# Substitutions in a nanobody against a DUF971 protein

An exposed β-strand poses a particular chemical problem. Its backbone offers hydrogen bonds that almost any extended peptide could satisfy, so a selective partner must also suit the surrounding side chains. On this target, a DUF971 domain-containing protein from Paraburkholderia, those included a mixture of hydrocarbon, polar and acidic groups.

Target sequence: MNPPEEVTLNSAAGILTLRWSATRTISLRGAVLRAACPCAACRQVRLSGRTVDVPQDVTLLDVQPVGRYGLQLAFADGHRRGIYPWSYLEGLGA

Starting nanobody (VHH): QVKLEESGGGSVQAGGSLRLSCAASGHIYRILSMGWFRQVPGKEREGVARIESRSGSTWYADSVRDRFTISQDNAKNTVYLQMNSLKLEDTAIYYCTLKYERPGGGLQLVLVWGQGTQVTVSS

Structure prediction before any mutation:
């Protein structure tokens, strides 16, 4: 999947916006992204039948590109291990 | 609106050198970092090098450490990748990335990708 044309993080609101076209745009809040973190530790929590314990209103602080593959996200609770493919991010906004 | 223009790709014999350039243009409040990634057909994408604009701190993939050097010209919003001692396995599409700040409803972090430039290393 190709990268969006634009990826924006509103730092004050902690809202990640991904735009592939004028009609194909999603926005995701930090808590949603944190709860869905696909890193190994978070996947293991979910595989064990538990939910990832996320601080209320956790803020997304920073984003880093992983080539053209996706994003690495850094959260206010210190969690920064997740790498989110574009298709995974798009699915979270559906 | 912000665009990345990549140049310097091409063909070279193994052991040779190439220098890639990537210039950012458009309405940019502040560049935070620039970097390079590469894609080899049939392999996963690999980060190559990154430089933080303010501190000058650099990062390199182990596969290119001591052979590639990233540098910047902040006055021109440009990043360079000097590639020395090139190997066959360095053949890839190299593309630039930019993280910058933009005003608008508060401060926004924006990521932009270049279209890529081909580097081909032959024996």
């Amino acid at each position: 999947m190709n990268p969006p044309e634009e990826v924006t993080l509103n730092s004050a609101a902690g809202i990640l916006t991904l735009r592939w076209s004028a009609t194909r745009t999603i926005s995701l809040r930090g808590a949603v992204l944190r709860a869905a973190c696909p890193c190994a530790a978070c996947r293991q929590v979910r595989l064990s039948g538990r939910t990832v314990d996320v601080p209320q209103d956790v803020t997304l602080l920073d984003v880093q590109p992983v080539g053209r593959y996706g994003l690495q996200l850094a959260f206010a609770d210190g969690h920064r291990r997740g790498i989110y493919p574009w298709s995974y991010l798009e699915g979270l906004g559906a | 609106q912000v665009k990345l223009e990549e140049s310097g790709g091409g063909s070279v014999q193994a052991g040779g050198s190439l220098r890639l350039s990537c210039a950012a243009s458009g309405h940019i409040y502040r560049i935070l970092s620039m970097g390079w990634f590469r894609q080899v057909p049939g392999k996963e994408r690999e980060g190559v090098a990154r430089i933080e604009s303010r501190s000058g701190s650099t990062w390199y993939a182990d596969s290119v450490r001591d052979r590639f050097t990233i540098s910047q010209d902040n006055a021109k919003n440009t990043v360079y990748l000097q590639m020395n001692s090139l190997k066959l396995e360095d053949t890839a599409i190299y593309y630039c990335t930019l993280k910058y700040e933009r005003p608008g409803g508060g401060l926004q972090l924006v990521l932009v990708w270049g279209q890529g430039t081909q580097v081909t290393v032959s024996s």

Residues are numbered sequentially along each chain, without an antibody numbering scheme. Nothing here was made or assayed, and all structures and binding effects are predictions.

In the starting model, the binder's CDR3 loop lay along a target strand, with Leu107, Leu109 and Leu111 hydrogen-bonded backbone to backbone with target Ser11, Leu9 and Val7. Binder Lys99 and Arg102 formed salt bridges with target Asp62 and Glu6, and framework Trp113 rested on a hydrophobic patch.

Each variant added paired substitutions to the incumbent, the best binder so far, and was compared with it. Substituted positions always belong to the binder.

## Variant 1: glutamine 108 to asparagine, leucine 111 to methionine

This variant ranked worse than the starting design. In CDR3, Gln108 had lain against target Thr8 and Asn10, and Leu111 against target Val7, Val63 and Pro65. A shorter amide and an unbranched, flexible chain may have fitted less snugly, but no reliable pose emerged to show it.

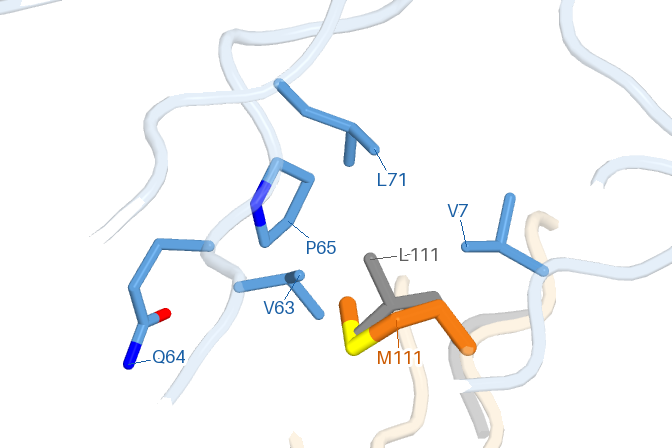
Leucine 111 to methionine near target Val7, Val63 and Pro65, with the old side chain gray, the new one orange and target residues blue. Each close-up shows one of several predicted models, with close polar atoms joined by dashes; the text goes by what most predictions agree on, which may be fewer bonds.

## Variant 2: glycine 105 to leucine, valine 110 to histidine

The predicted effect was negative. His110 hydrogen-bonded to target Glu6 and Thr8, where valine had simply packed against Glu6. Earlier in CDR3, however, Gly105's backbone hydrogen bond to target Asn10 disappeared, and leucine only grazed the surface. The loop may have needed glycine's conformational freedom more than it benefited from new polar contacts.

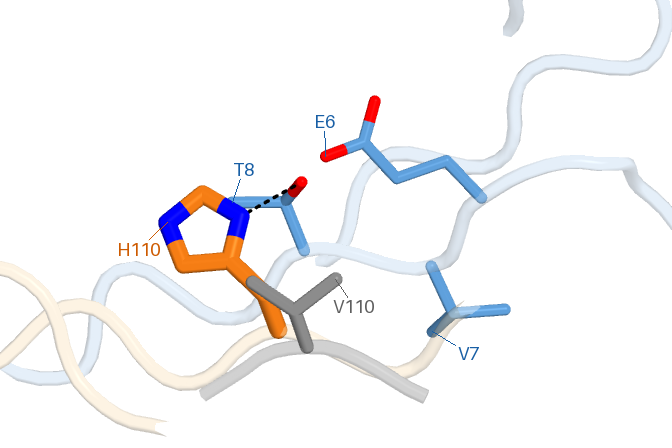
Valine 110 to histidine beside target Glu6, Val7 and Thr8.

## Variant 3: arginine 102 to tyrosine, leucine 109 to aspartate

A large predicted loss followed, and the complex could not be modelled with confidence. Tyrosine lacked the charge behind Arg102's salt bridge to target Glu6. Aspartate put a carboxylate where Leu109 had touched target Leu9, and burying a charge against hydrocarbon is usually costly. Either CDR3 substitution could have been responsible.

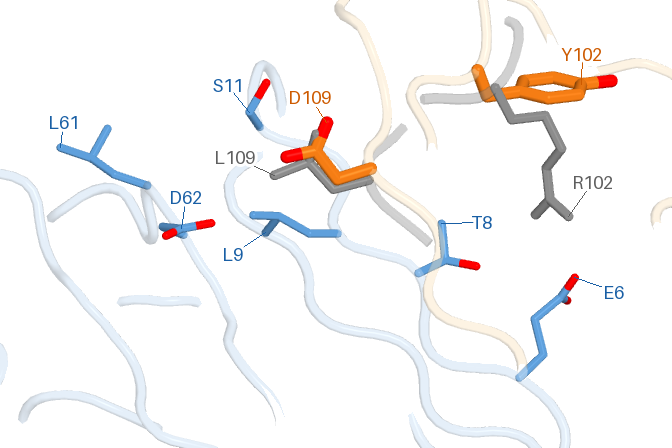
Leucine 109 to aspartate and arginine 102 to tyrosine, with target Glu6, Leu9 and Asp62.

## Variant 4: arginine 102 to tyrosine, valine 110 to leucine

The pair came out behind in the prediction. Both original residues had contacted target Glu6, arginine through charge and valine through packing. The binder's placement was uncertain, but giving up the charge pair and the β-branching that favors strands offered plausible explanations.

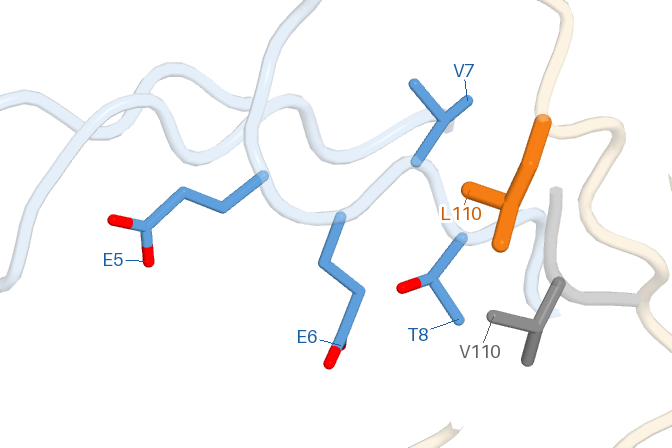
Valine 110 to leucine, overlaid on the incumbent's pose near target Glu6 and Thr8.

## Variant 5: glutamine 108 to arginine, leucine 109 to valine

These substitutions ranked worse. Arg108 touched target Asn10 but no longer Thr8. Val109 kept the backbone pairing with target Leu9 yet lost the packing against it, presumably for lack of reach. A new contact between binder Leu107 and target Ser11 evidently did not compensate.

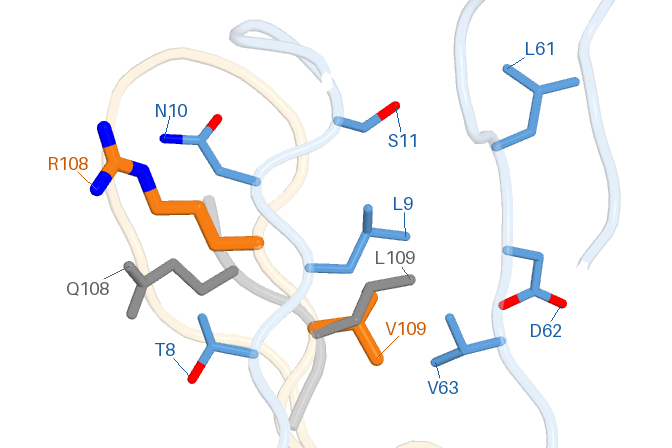
Leucine 109 to valine and glutamine 108 to arginine, with target Thr8, Leu9 and Asn10.

## Variant 6: arginine 50 to glutamine, leucine 111 to histidine

The predicted effect was strongly negative, with no dependable pose. Arg50, in CDR2, had only brushed target Gln64, whereas Leu111 had sat among target Val7, Val63 and Pro65. A polar imidazole in that hydrocarbon setting was the likelier problem, though it was not tested alone.

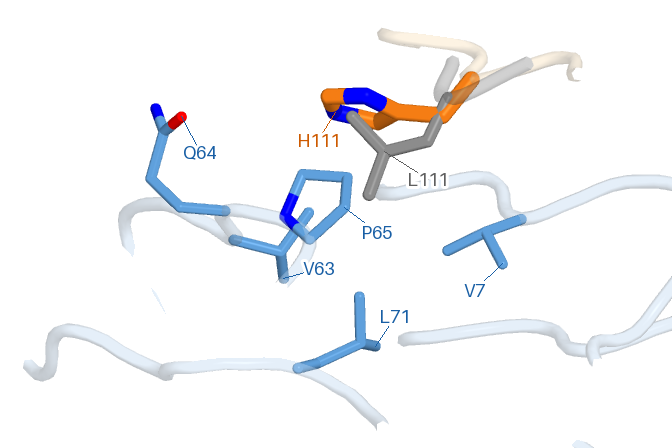
Leucine 111 to histidine among target Val7, Val63 and Pro65.

## Variant 7: valine 110 to tyrosine, leucine 111 to tyrosine

This variant ranked far worse. Large phenolic rings replaced the compact side chains that had met target Glu6 on one face of the strand and target Val7, Val63 and Pro65 on the other. Crowding was a reasonable inference, although the model gave no trustworthy arrangement to inspect.

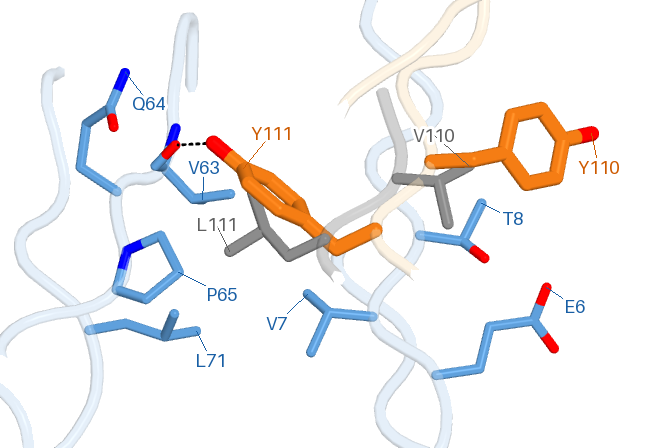
Valine 110 and leucine 111 to tyrosine, with target Glu6, Val7, Val63 and Pro65.

## Variant 8: serine 33 to alanine, leucine 111 to isoleucine

The result was a predicted gain, and this variant became the incumbent. Position 33, in CDR1, made no stable target contact with either side chain. Ile111 kept the backbone bond to target Val7 and packed on target Val63 and Pro65, though no longer on Val7. Nearby, binder Val112 gained contact with target Glu6, and binder Trp113 with target Pro4. Isoleucine's β-branching may have steadied the strand, but an indirect contribution from alanine remained possible.

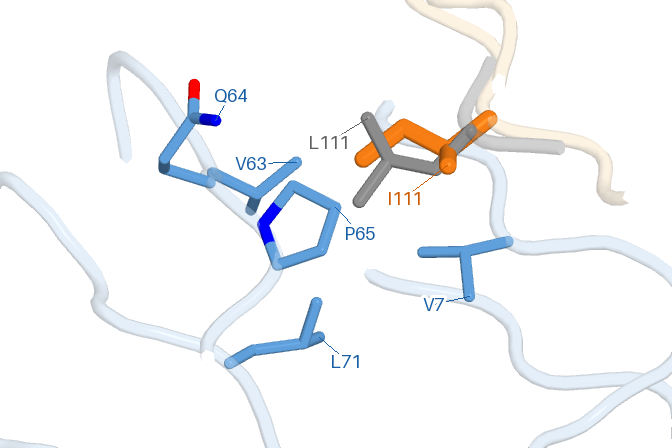
Leucine 111 to isoleucine beside target Val7, Val63 and Pro65.

## Variant 9: threonine 97 to tryptophan, isoleucine 111 to methionine

Against the new incumbent, this pair ranked worse. At the base of CDR3, Trp97 reached target Pro65, which threonine no longer touched consistently. Met111 kept isoleucine's contacts and added target Leu71. In the framework, binder Arg45 met target Tyr69, while Trp113 lost target Pro4. The added contacts did not help overall, perhaps because the longer side chains shifted the fit.

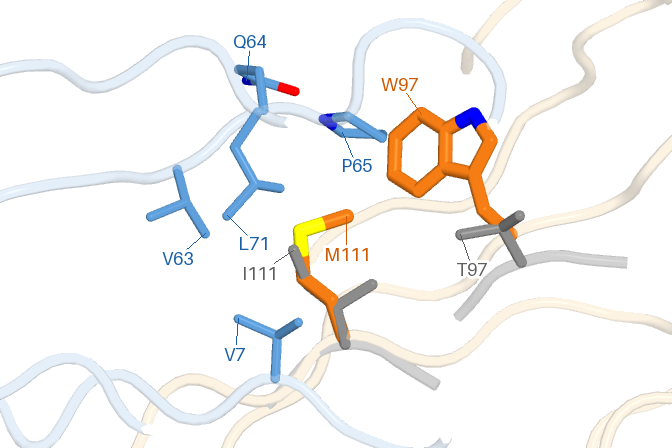
Isoleucine 111 to methionine and threonine 97 to tryptophan, with target Val63, Pro65 and Leu71.

## Variant 10: lysine 99 to leucine, glutamine 108 to phenylalanine

The variant fell far behind in the prediction, and its pose was unresolved. Lys99, in CDR3, had both paired with target Asp62 and hydrogen-bonded to the backbone of target Val63. Leucine's side chain could do neither, a plausible source of the loss. Phenylalanine also replaced the polar glutamine beside target Thr8 and may have shared the blame.

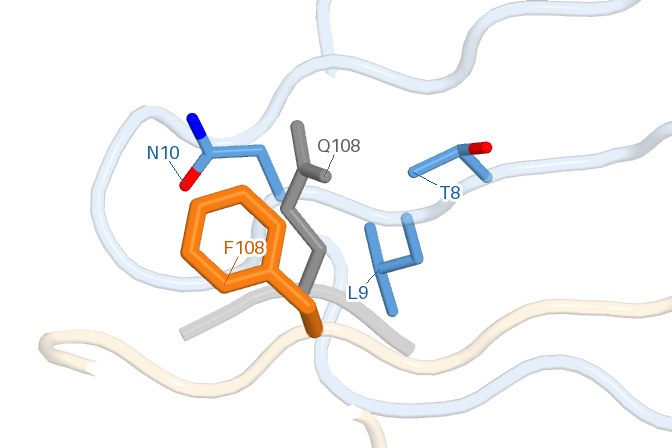
Glutamine 108 to phenylalanine near target Thr8 and Asn10.

## Variant 11: leucine 109 to phenylalanine, valine 112 to leucine

A predicted loss resulted. Phe109 preserved the backbone pairing and packing with target Leu9, and Leu112, at the end of CDR3, still touched target Glu6. Binder Gln108 even regained target Asn10. These contacts left the outcome unexplained.

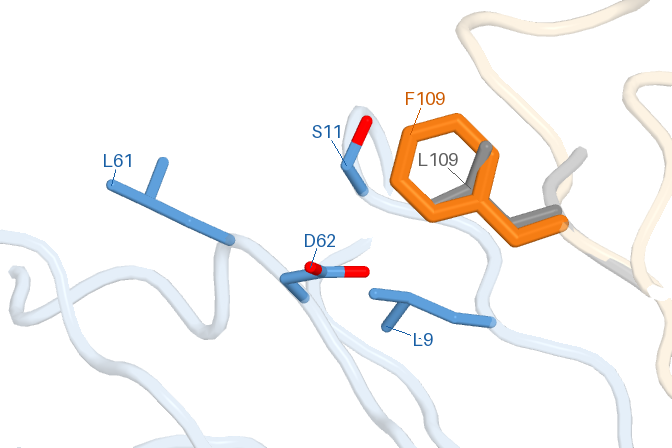
Leucine 109 to phenylalanine beside target Leu9 and Leu61.

## Variant 12: serine 57 to alanine, leucine 109 to isoleucine

This pair ranked better and was carried forward. Position 57, in CDR2, had no lasting target contact before or after. Ile109 retained both backbone pairing and packing with target Leu9, and binder Gln108 regained target Asn10, as it had in the unsuccessful variant 11. Isoleucine may have combined a strand preference with the reach that valine lacked, although its effect was not separated from alanine's.

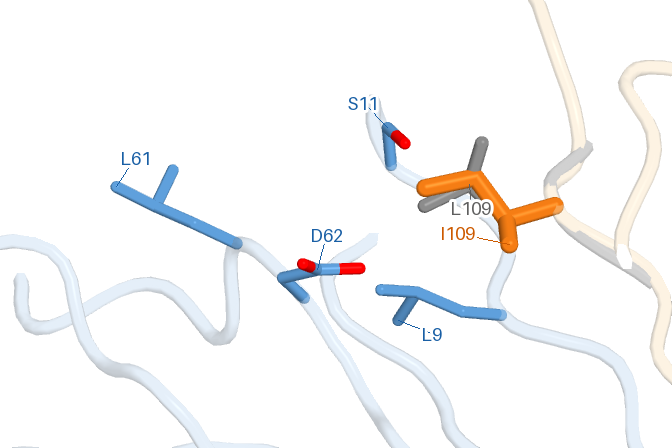
Leucine 109 to isoleucine beside target Leu9 and Leu61.

## Variant 13: arginine 102 to tyrosine, isoleucine 109 to asparagine

The prediction showed a large loss. Arg102 had only skimmed target Glu6 and Thr8 in this incumbent, and tyrosine made no persistent contact. Asn109 kept the backbone bond to target Leu9 but lost the packing. As with aspartate and valine, this suggested that position 109 needed enough hydrocarbon to cover its partner.

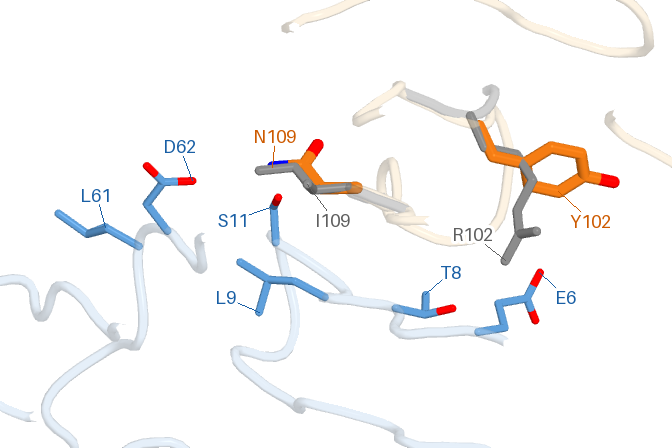
Isoleucine 109 to asparagine and arginine 102 to tyrosine, with target Glu6, Thr8 and Leu9.

## Variant 14: proline 103 to arginine, glutamine 108 to glutamate

These CDR3 substitutions came out ahead in the prediction, giving a new incumbent. Neither proline nor arginine at 103 held a target contact, and Glu108 kept target Thr8 while losing Asn10. The contacts did not account for the gain, which might have reflected loop flexibility or charge distribution.

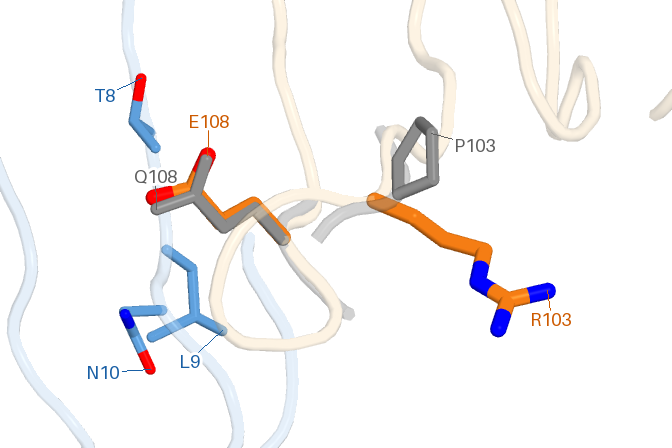
Glutamine 108 to glutamate and proline 103 to arginine, with target Thr8 and Asn10.

## Variant 15: arginine 50 to tyrosine, leucine 107 to glutamine

The predicted effect was negative. Arg50 had by now settled against target Gln64, which tyrosine hardly reached. In CDR3, Gln107 kept the backbone pairing with target Ser11 but lost a further hydrogen bond to it, while binder Gly106 gained one. With that bonding largely redistributed, weaker packing at position 50 was one possible cause.

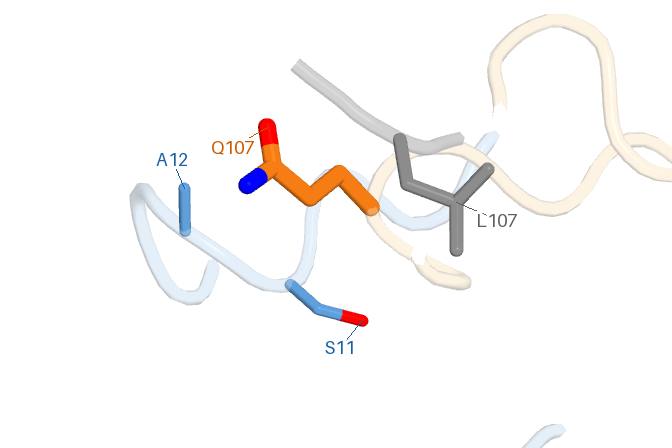
Leucine 107 to glutamine beside target Ser11 and Ala12.

## Variant 16: arginine 102 to glycine, isoleucine 111 to valine

This variant ranked far worse. Glycine removed Arg102's salt bridge to target Glu6, which was present again in the incumbent. Val111 kept its backbone bond to target Val7 and its packing on target Pro65, but lost target Val63. β-branching without sufficient length was probably not enough, though the missing charge could also explain the loss.

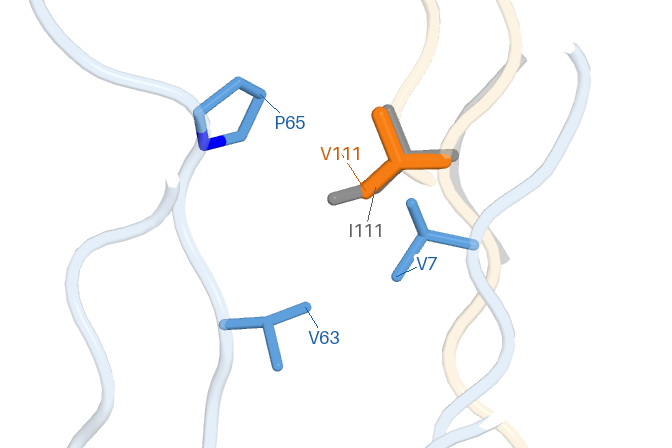
Isoleucine 111 to valine near target Val7, Val63 and Pro65.

## The final design

Variant 14 was the best overall, ranking far better than the start with a confidently predicted interface. It carried alanine at 33 and 57, arginine at 103, glutamate at 108, and isoleucine at 109 and 111.

Final sequence: QVKLEESGGGSVQAGGSLRLSCAASGHIYRILAMGWFRQVPGKEREGVARIESRSGATWYADSVRDRFTISQDNAKNTVYLQMNSLKLEDTAIYYCTLKYERRGGGLEIVIVWGQGTQVTVSS

Its framework also sat differently. Binder Arg45, originally near the like-charged target Arg68, now packed on target Pro3, while binder Glu46 formed a salt bridge with that arginine.

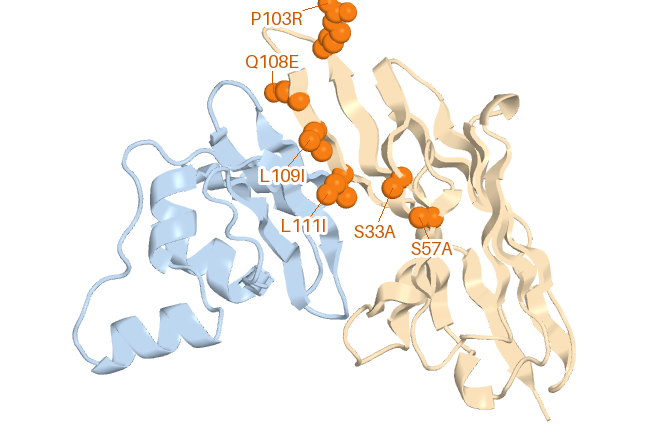
The final complex, with the target pale blue, the binder pale orange and side chains that differ from the start as orange spheres.

## What this target wants from a binder

The predictions favored a CDR3 strand paired through positions 107, 109 and 111 with target Ser11, Leu9 and Val7. Medium-sized aliphatic side chains suited 109 and 111, with isoleucine at both in the best design. Variants with shorter, polar, aromatic or methionine replacements there all fell behind.

Around that core, the favored designs kept positive charges at 99 and 102 for target Asp62 and Glu6, and Arg50 against target Gln64. They also retained Gly105, Leu107 and valines at 110 and 112, with glutamine or glutamate at 108 beside target Thr8. Trp113, never varied, covered target Pro3, Val7, Pro65 and Trp86.

Because substitutions came in pairs, each preference remained an inference. Together, the predictions favored refining side-chain shape along the paired strand, and disfavored removing the salt bridges or adding bulk merely to make new contacts.